Side-chain edits in a minibinder for an Actinomycetes helix-turn-helix protein

The target was a helix-turn-helix DNA binding domain protein from Actinomycetes, or possibly one domain of it: MSEEFTTAVVERCRWARAHNQGHPLPSWSTAEQVAVALVLRDTDHLAAMGYTVEQAADRVCAETQLSAFGLTGWLNDTRAAVRDGEPG

The starting design was a 67-residue minibinder: SRHFREVYGSAQRLLRQFLREAREALRAAEARGDRSEMAAIEEQVRVFKGYLADLLSDTYRRSKARQ

The binder laid two helices across the target. At one end of the site, binder Phe18, Ala22, Ile41 and Gln44 gathered around target Phe69, while binder Glu21 hydrogen-bonded to the backbone there. The middle covered target Val53, Glu54, Ala57, Thr72 and Leu75. The other end was more polar, with salt bridges from binder Asp58 to target Arg41 and from binder Arg66 to target Asp44.

All structures and binding effects here are computed estimates that only experiments could confirm. Each variant was made from, and compared with, the best design so far, called the reference.

L14H replaced a leucine in the binder's first helix that rested against target Ala57. The variant was predicted to associate far less readily than the reference. No reliable bound structure emerged, but a polar imidazole may be a poor partner for an alanine methyl group.

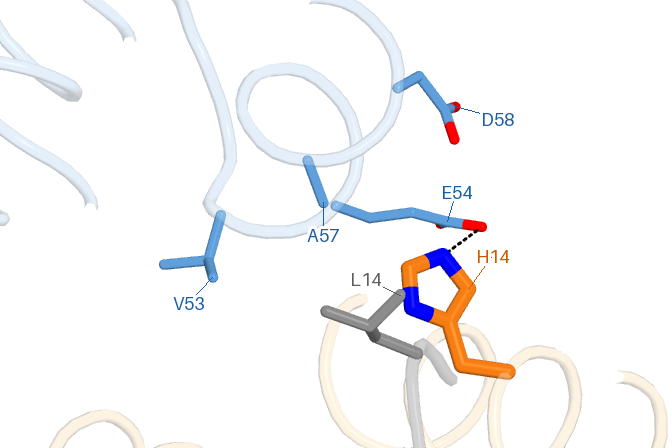
L14H, with the old side chain in gray, the new one in orange, and target Val53, Glu54, Ala57 and Asp58 in blue. These views use one predicted model apiece and draw its polar contacts as dashes; the text goes by what most predictions agree on, which may be fewer bonds.

I41Y changed a second-helix isoleucine that touched target Phe69. With this edit, the modelled complex seemed much more loosely bound. Its geometry was uncertain, though the space beside Phe69 may have been too small for another ring.

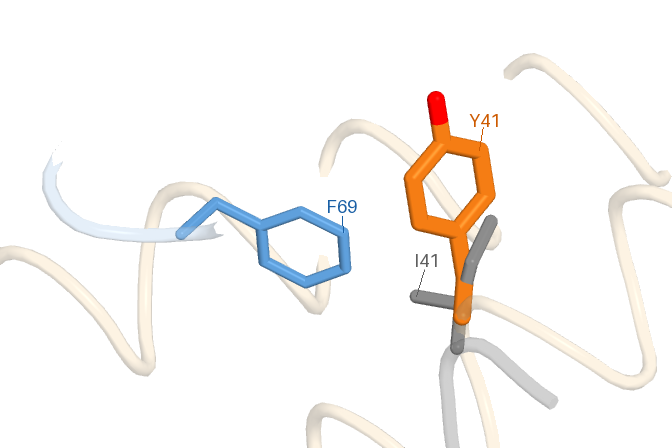
I41Y beside target Phe69, overlaid on the earlier design's pose.

L14M swapped the leucine against target Ala57 for methionine. The predicted effect on binding was strongly detrimental, and the binder could not be placed with confidence. Hydrophobicity alone was apparently insufficient here, perhaps because a flexible chain costs more to hold still.

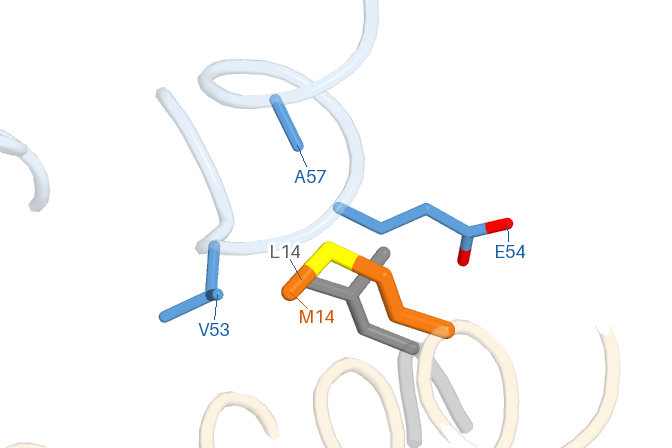
L14M with target Val53, Glu54 and Ala57.

L55W enlarged a second-helix leucine nestled among target Arg41, Thr43 and Val53. This form was predicted to grip the target less tightly. The tryptophan kept those partners and added target Leu38 and Leu46, but binder His3 and Val7 lost their hold on Thr43, and His3 its hydrogen bond to target Asp44. The bulky ring may have nudged the first helix away.

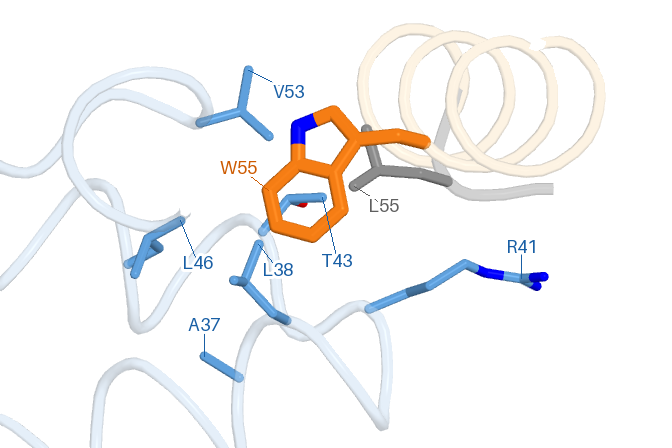
L55W among target Leu38, Arg41, Thr43, Leu46 and Val53.

V47G removed a second-helix side chain that lay against target Thr72 and Asn76. The variant was predicted to associate far more readily, and it became the reference. Glycine made no lasting contact with the target, so new interactions did not explain the gain. Possibly the valine had been keeping the two surfaces from settling together.

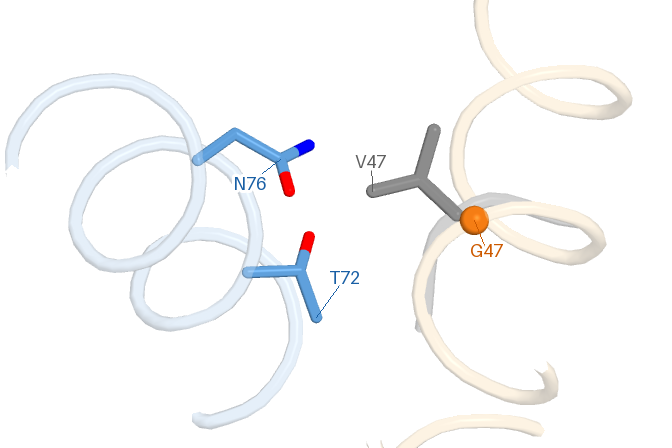
V47G with target Thr72 and Asn76.

F48Y added a hydroxyl to the neighboring binder phenylalanine, which touched target Thr72. The computed complex seemed much more loosely bound and had no dependable arrangement. The hydroxyl may have lacked room, or been buried without a hydrogen-bond partner.

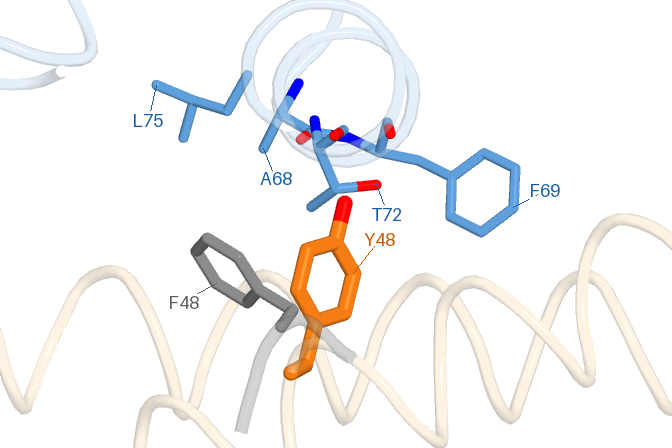
F48Y overlaid on the earlier design's pose, with target Ala68, Phe69, Thr72 and Leu75.

I41W put tryptophan in place of the isoleucine beside target Phe69. Its predicted effect was severely detrimental, leaving the binder's placement unclear. Together with the tyrosine result, this suggested that large aromatics overfill the position.

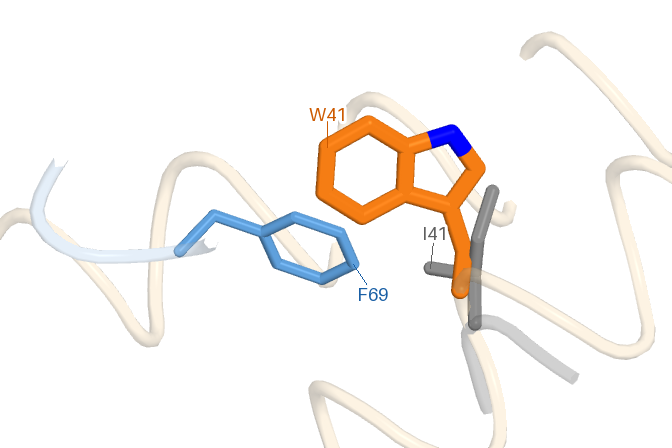
I41W beside target Phe69, overlaid on the earlier design's pose.

Q44V replaced a binder glutamine that leaned on target Phe69 and hydrogen-bonded to Thr72. This form was expected to grip about as tightly as the reference and was not kept. Valine touched both residues, so nonpolar packing may have made up for the missing hydrogen bond.

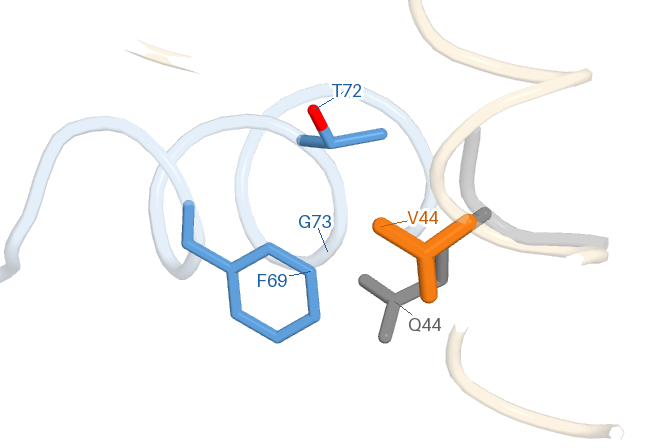
Q44V with target Phe69, Thr72 and Gly73.

R35E reversed the charge of a second-helix residue that had no regular partner on the target. The variant was predicted to associate about as readily as the reference, which stayed in place. The glutamate also remained clear of the target, probably explaining why its charge mattered little.

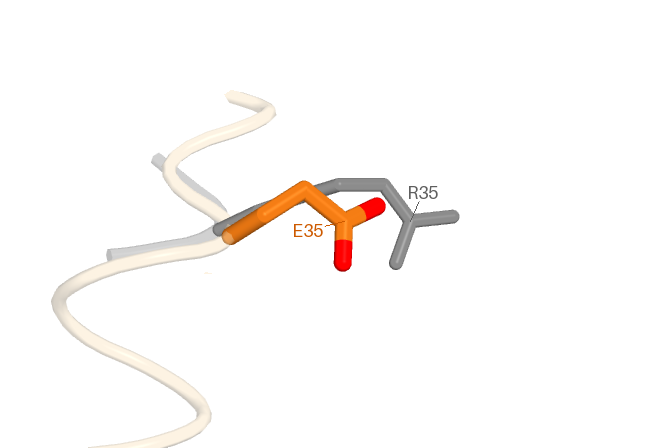
R35E, with no target residue near enough to draw.

D58K reversed the charge of the binder aspartate paired with target Arg41. With this edit, the modelled complex seemed far more loosely bound. Lysine still lay against Arg41, but the salt bridge was gone, as was the hydrogen bond from binder Arg62 to that residue's backbone. Binder Asp54 formed its own bridge to Arg41, apparently too little to offset bringing two positive charges together.

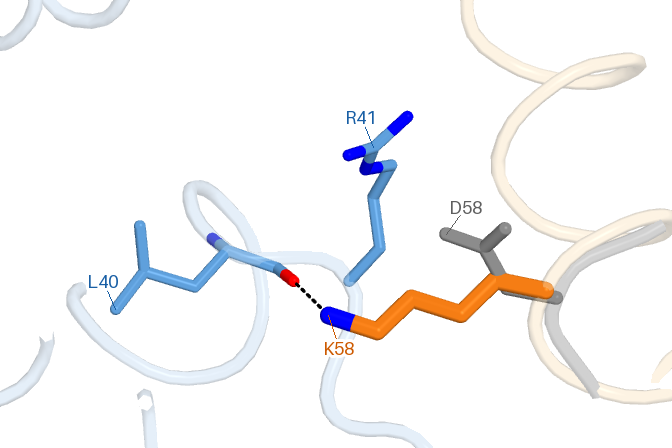
D58K with target Leu40 and Arg41.

Q44E turned the glutamine contacting target Phe69 and Thr72 into an acid. The computed effect on binding was strongly detrimental, and no trustworthy bound structure resulted. Since glutamate resembles glutamine in shape and valine had been tolerated, the likely cost was burying a negative charge beside the aromatic ring.

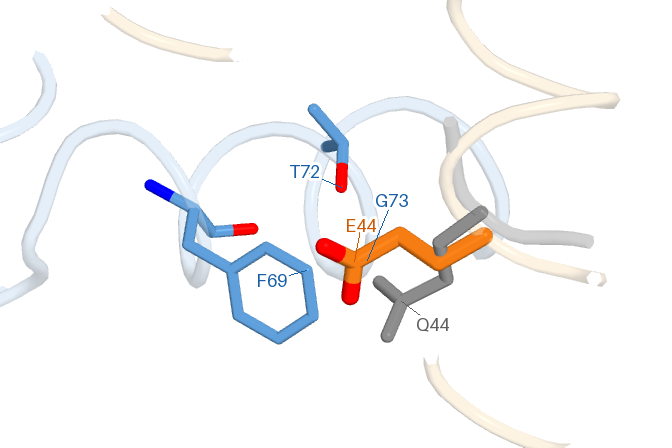
Q44E overlaid on the earlier design's pose, with target Phe69, Thr72 and Gly73.

S63V changed a serine near the binder's C-terminus that had no persistent target contact. This form was predicted to grip more tightly and was carried forward alongside V47G. Valine did not engage the target either, and binder Phe18 lost a contact with target Thr72, so the contacts left the gain unexplained.

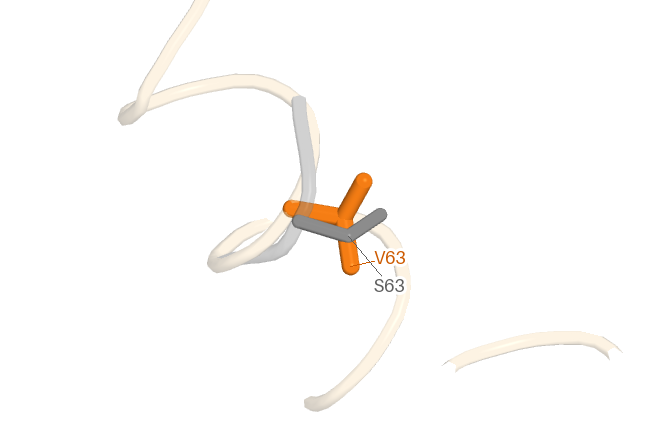
S63V, with no target residue close enough to show.

F18V shrank a first-helix residue that lay against target Phe69. The variant was predicted to associate more readily and became the reference. Valine touched target Ala68 and Thr72 instead, while binder Gln44 gained packing against Thr72 and hydrogen bonds to it and to the Phe69 backbone. A smaller side chain may have let this target helix sit more snugly.

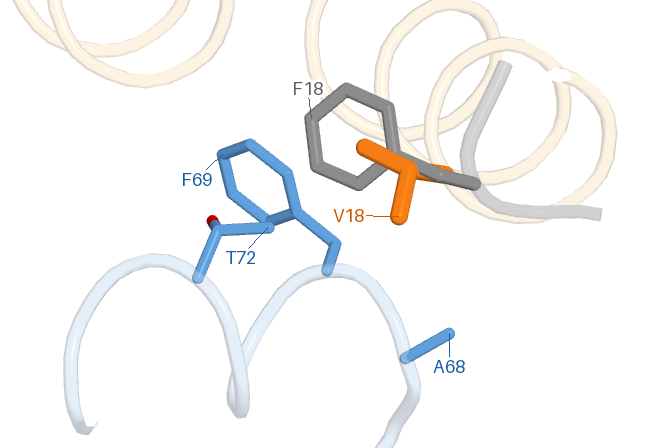
F18V with target Ala68, Phe69 and Thr72.

H3E replaced the binder histidine that touched target Thr43 and hydrogen-bonded to Asp44. The modelled complex seemed about as tightly bound, and the reference was unchanged. Glutamate sat near the like charge of Asp44 with no evident penalty, perhaps because water screens repulsion at the edge of an interface.

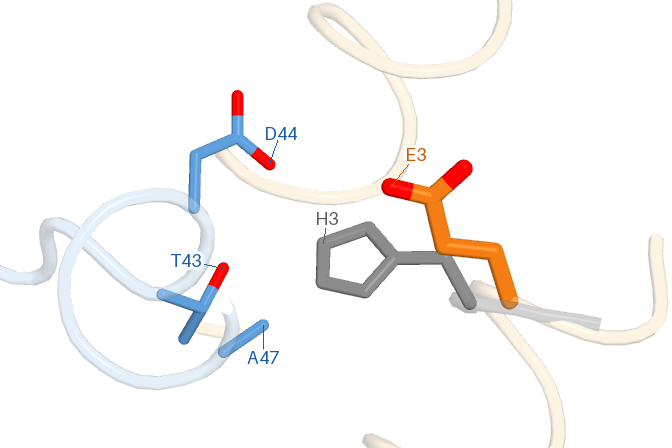
H3E with target Thr43, Asp44 and Ala47.

L14F exchanged the leucine on target Ala57 for phenylalanine. The predicted effect was roughly neutral, so leucine stayed. The ring reached target Leu71 as well as Ala57, while binder Gln44 and Phe48 gave up some packing. A rigid, nonpolar group may suit this spot better than histidine or methionine, although those were tried in an earlier reference.

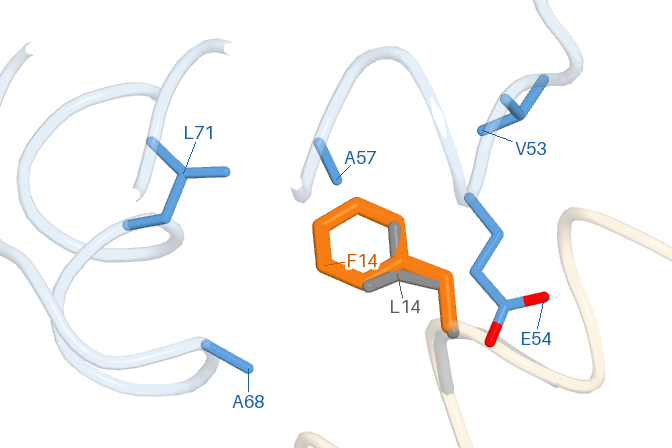
L14F with target Val53, Glu54, Ala57, Ala68 and Leu71.

F48G removed the binder ring that by then rested on target Thr72 and Leu75. This form was predicted to grip about as tightly and was not adopted. Glycine only grazed target Thr72 and Asn76, but binder Val18 and Val45 picked up contacts with target Phe69. Such repacking could explain why losing the ring was tolerated when extending it, in an earlier reference, was not.

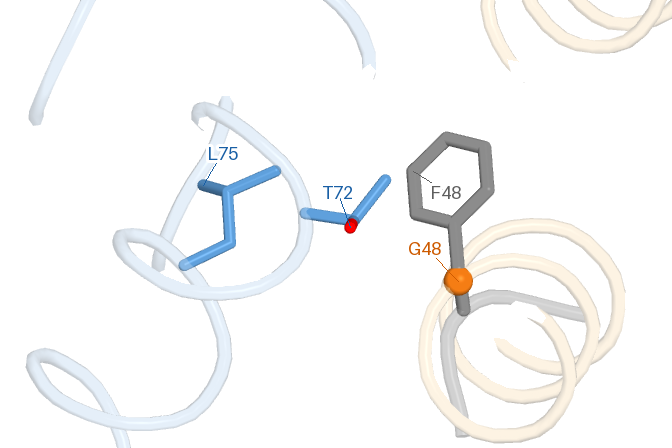
F48G with target Thr72 and Leu75.

V7A trimmed a first-helix valine that touched target Thr43. The variant was expected to associate about as readily, leaving the reference as it was. Alanine merely brushed target Val53, and new packing by binder His3 and Ser10 may have compensated.

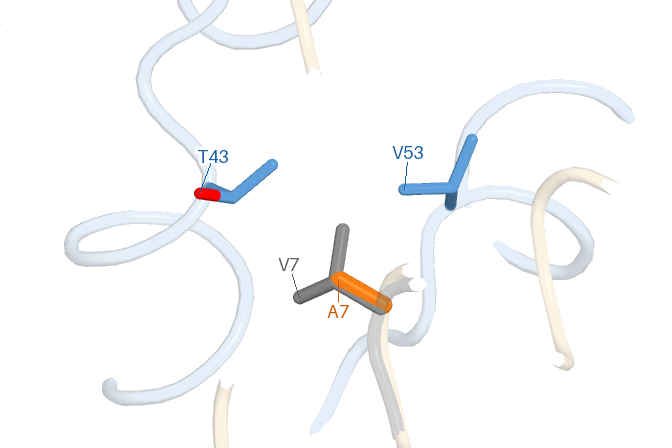
V7A with target Thr43 and Val53.

A22V enlarged a binder alanine next to target Phe69. The computed complex seemed about as tightly bound, and alanine was retained. Valine kept the contact and binder Val45 also reached Phe69, suggesting that extra packing around this ring had little to add.

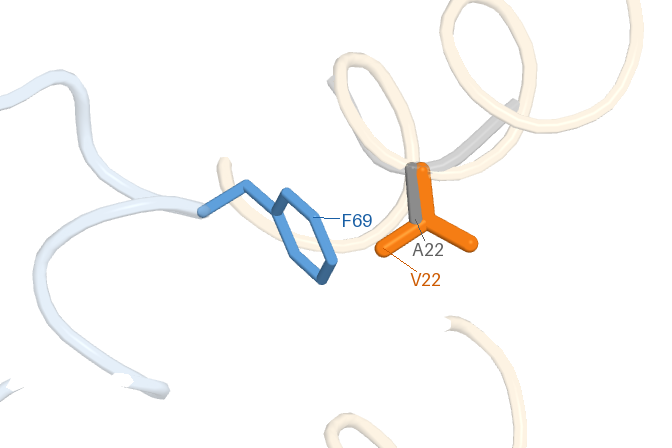
A22V beside target Phe69.

L55M altered the leucine among target Arg41, Thr43 and Val53. Its predicted effect was essentially neutral, and it was not carried forward. Methionine met the same partners, probably because it is close to leucine in volume, unlike tryptophan.

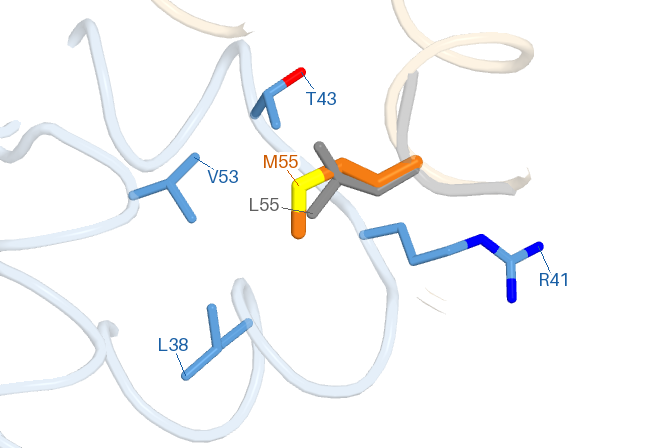
L55M with target Leu38, Arg41, Thr43 and Val53.

The best design overall combined V47G+S63V+F18V, had a confidently modelled interface, and was predicted to bind far better than the start: SRHFREVYGSAQRLLRQVLREAREALRAAEARGDRSEMAAIEEQVRGFKGYLADLLSDTYRRVKARQ

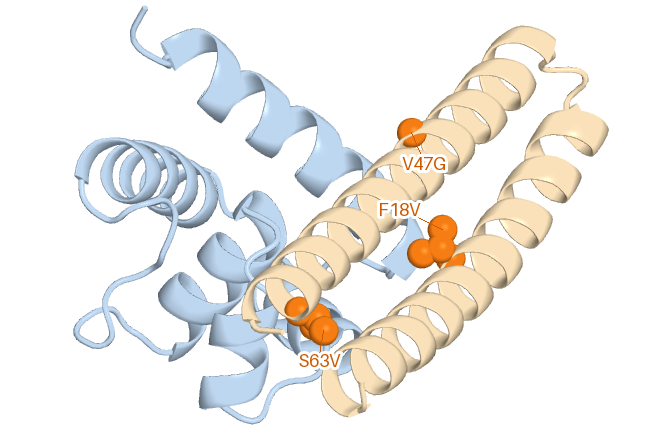
The final complex, with the target in pale blue, the binder in pale orange, and side chains that differ from the start as orange spheres.

Around target Ala68, Phe69 and Thr72, the predictions favored compact, uncharged packing. They preferred glycine to valine at binder position 47 by a wide margin, and valine to phenylalanine at 18. Position 41 did best with isoleucine, and 44 accepted glutamine or valine. Binder Glu21 supplied hydrogen bonds to the target backbone here, though it was never varied.

Across the middle, the predictions favored leucine or phenylalanine at binder position 14, and leucine or methionine at 55. At the polar end, they favored an acidic Asp58 facing target Arg41. Binder Ser10, Arg13, Tyr51, Thr59, Arg62 and Arg66 made further hydrogen bonds or salt bridges, but their importance went untested. Binder positions 3, 7, 22 and 35 tolerated the edits tried, and Val63 helped without a steady contact.

The choices to avoid on the binder, by these predictions, were large aromatics at 41, tryptophan at 55, histidine or methionine at 14, tyrosine at 48, a negative charge at 44 and a positive one at 58. Adding bulk at the interface never improved predicted binding, whereas making room beside target Phe69 and Thr72, at binder positions 18 and 47, did.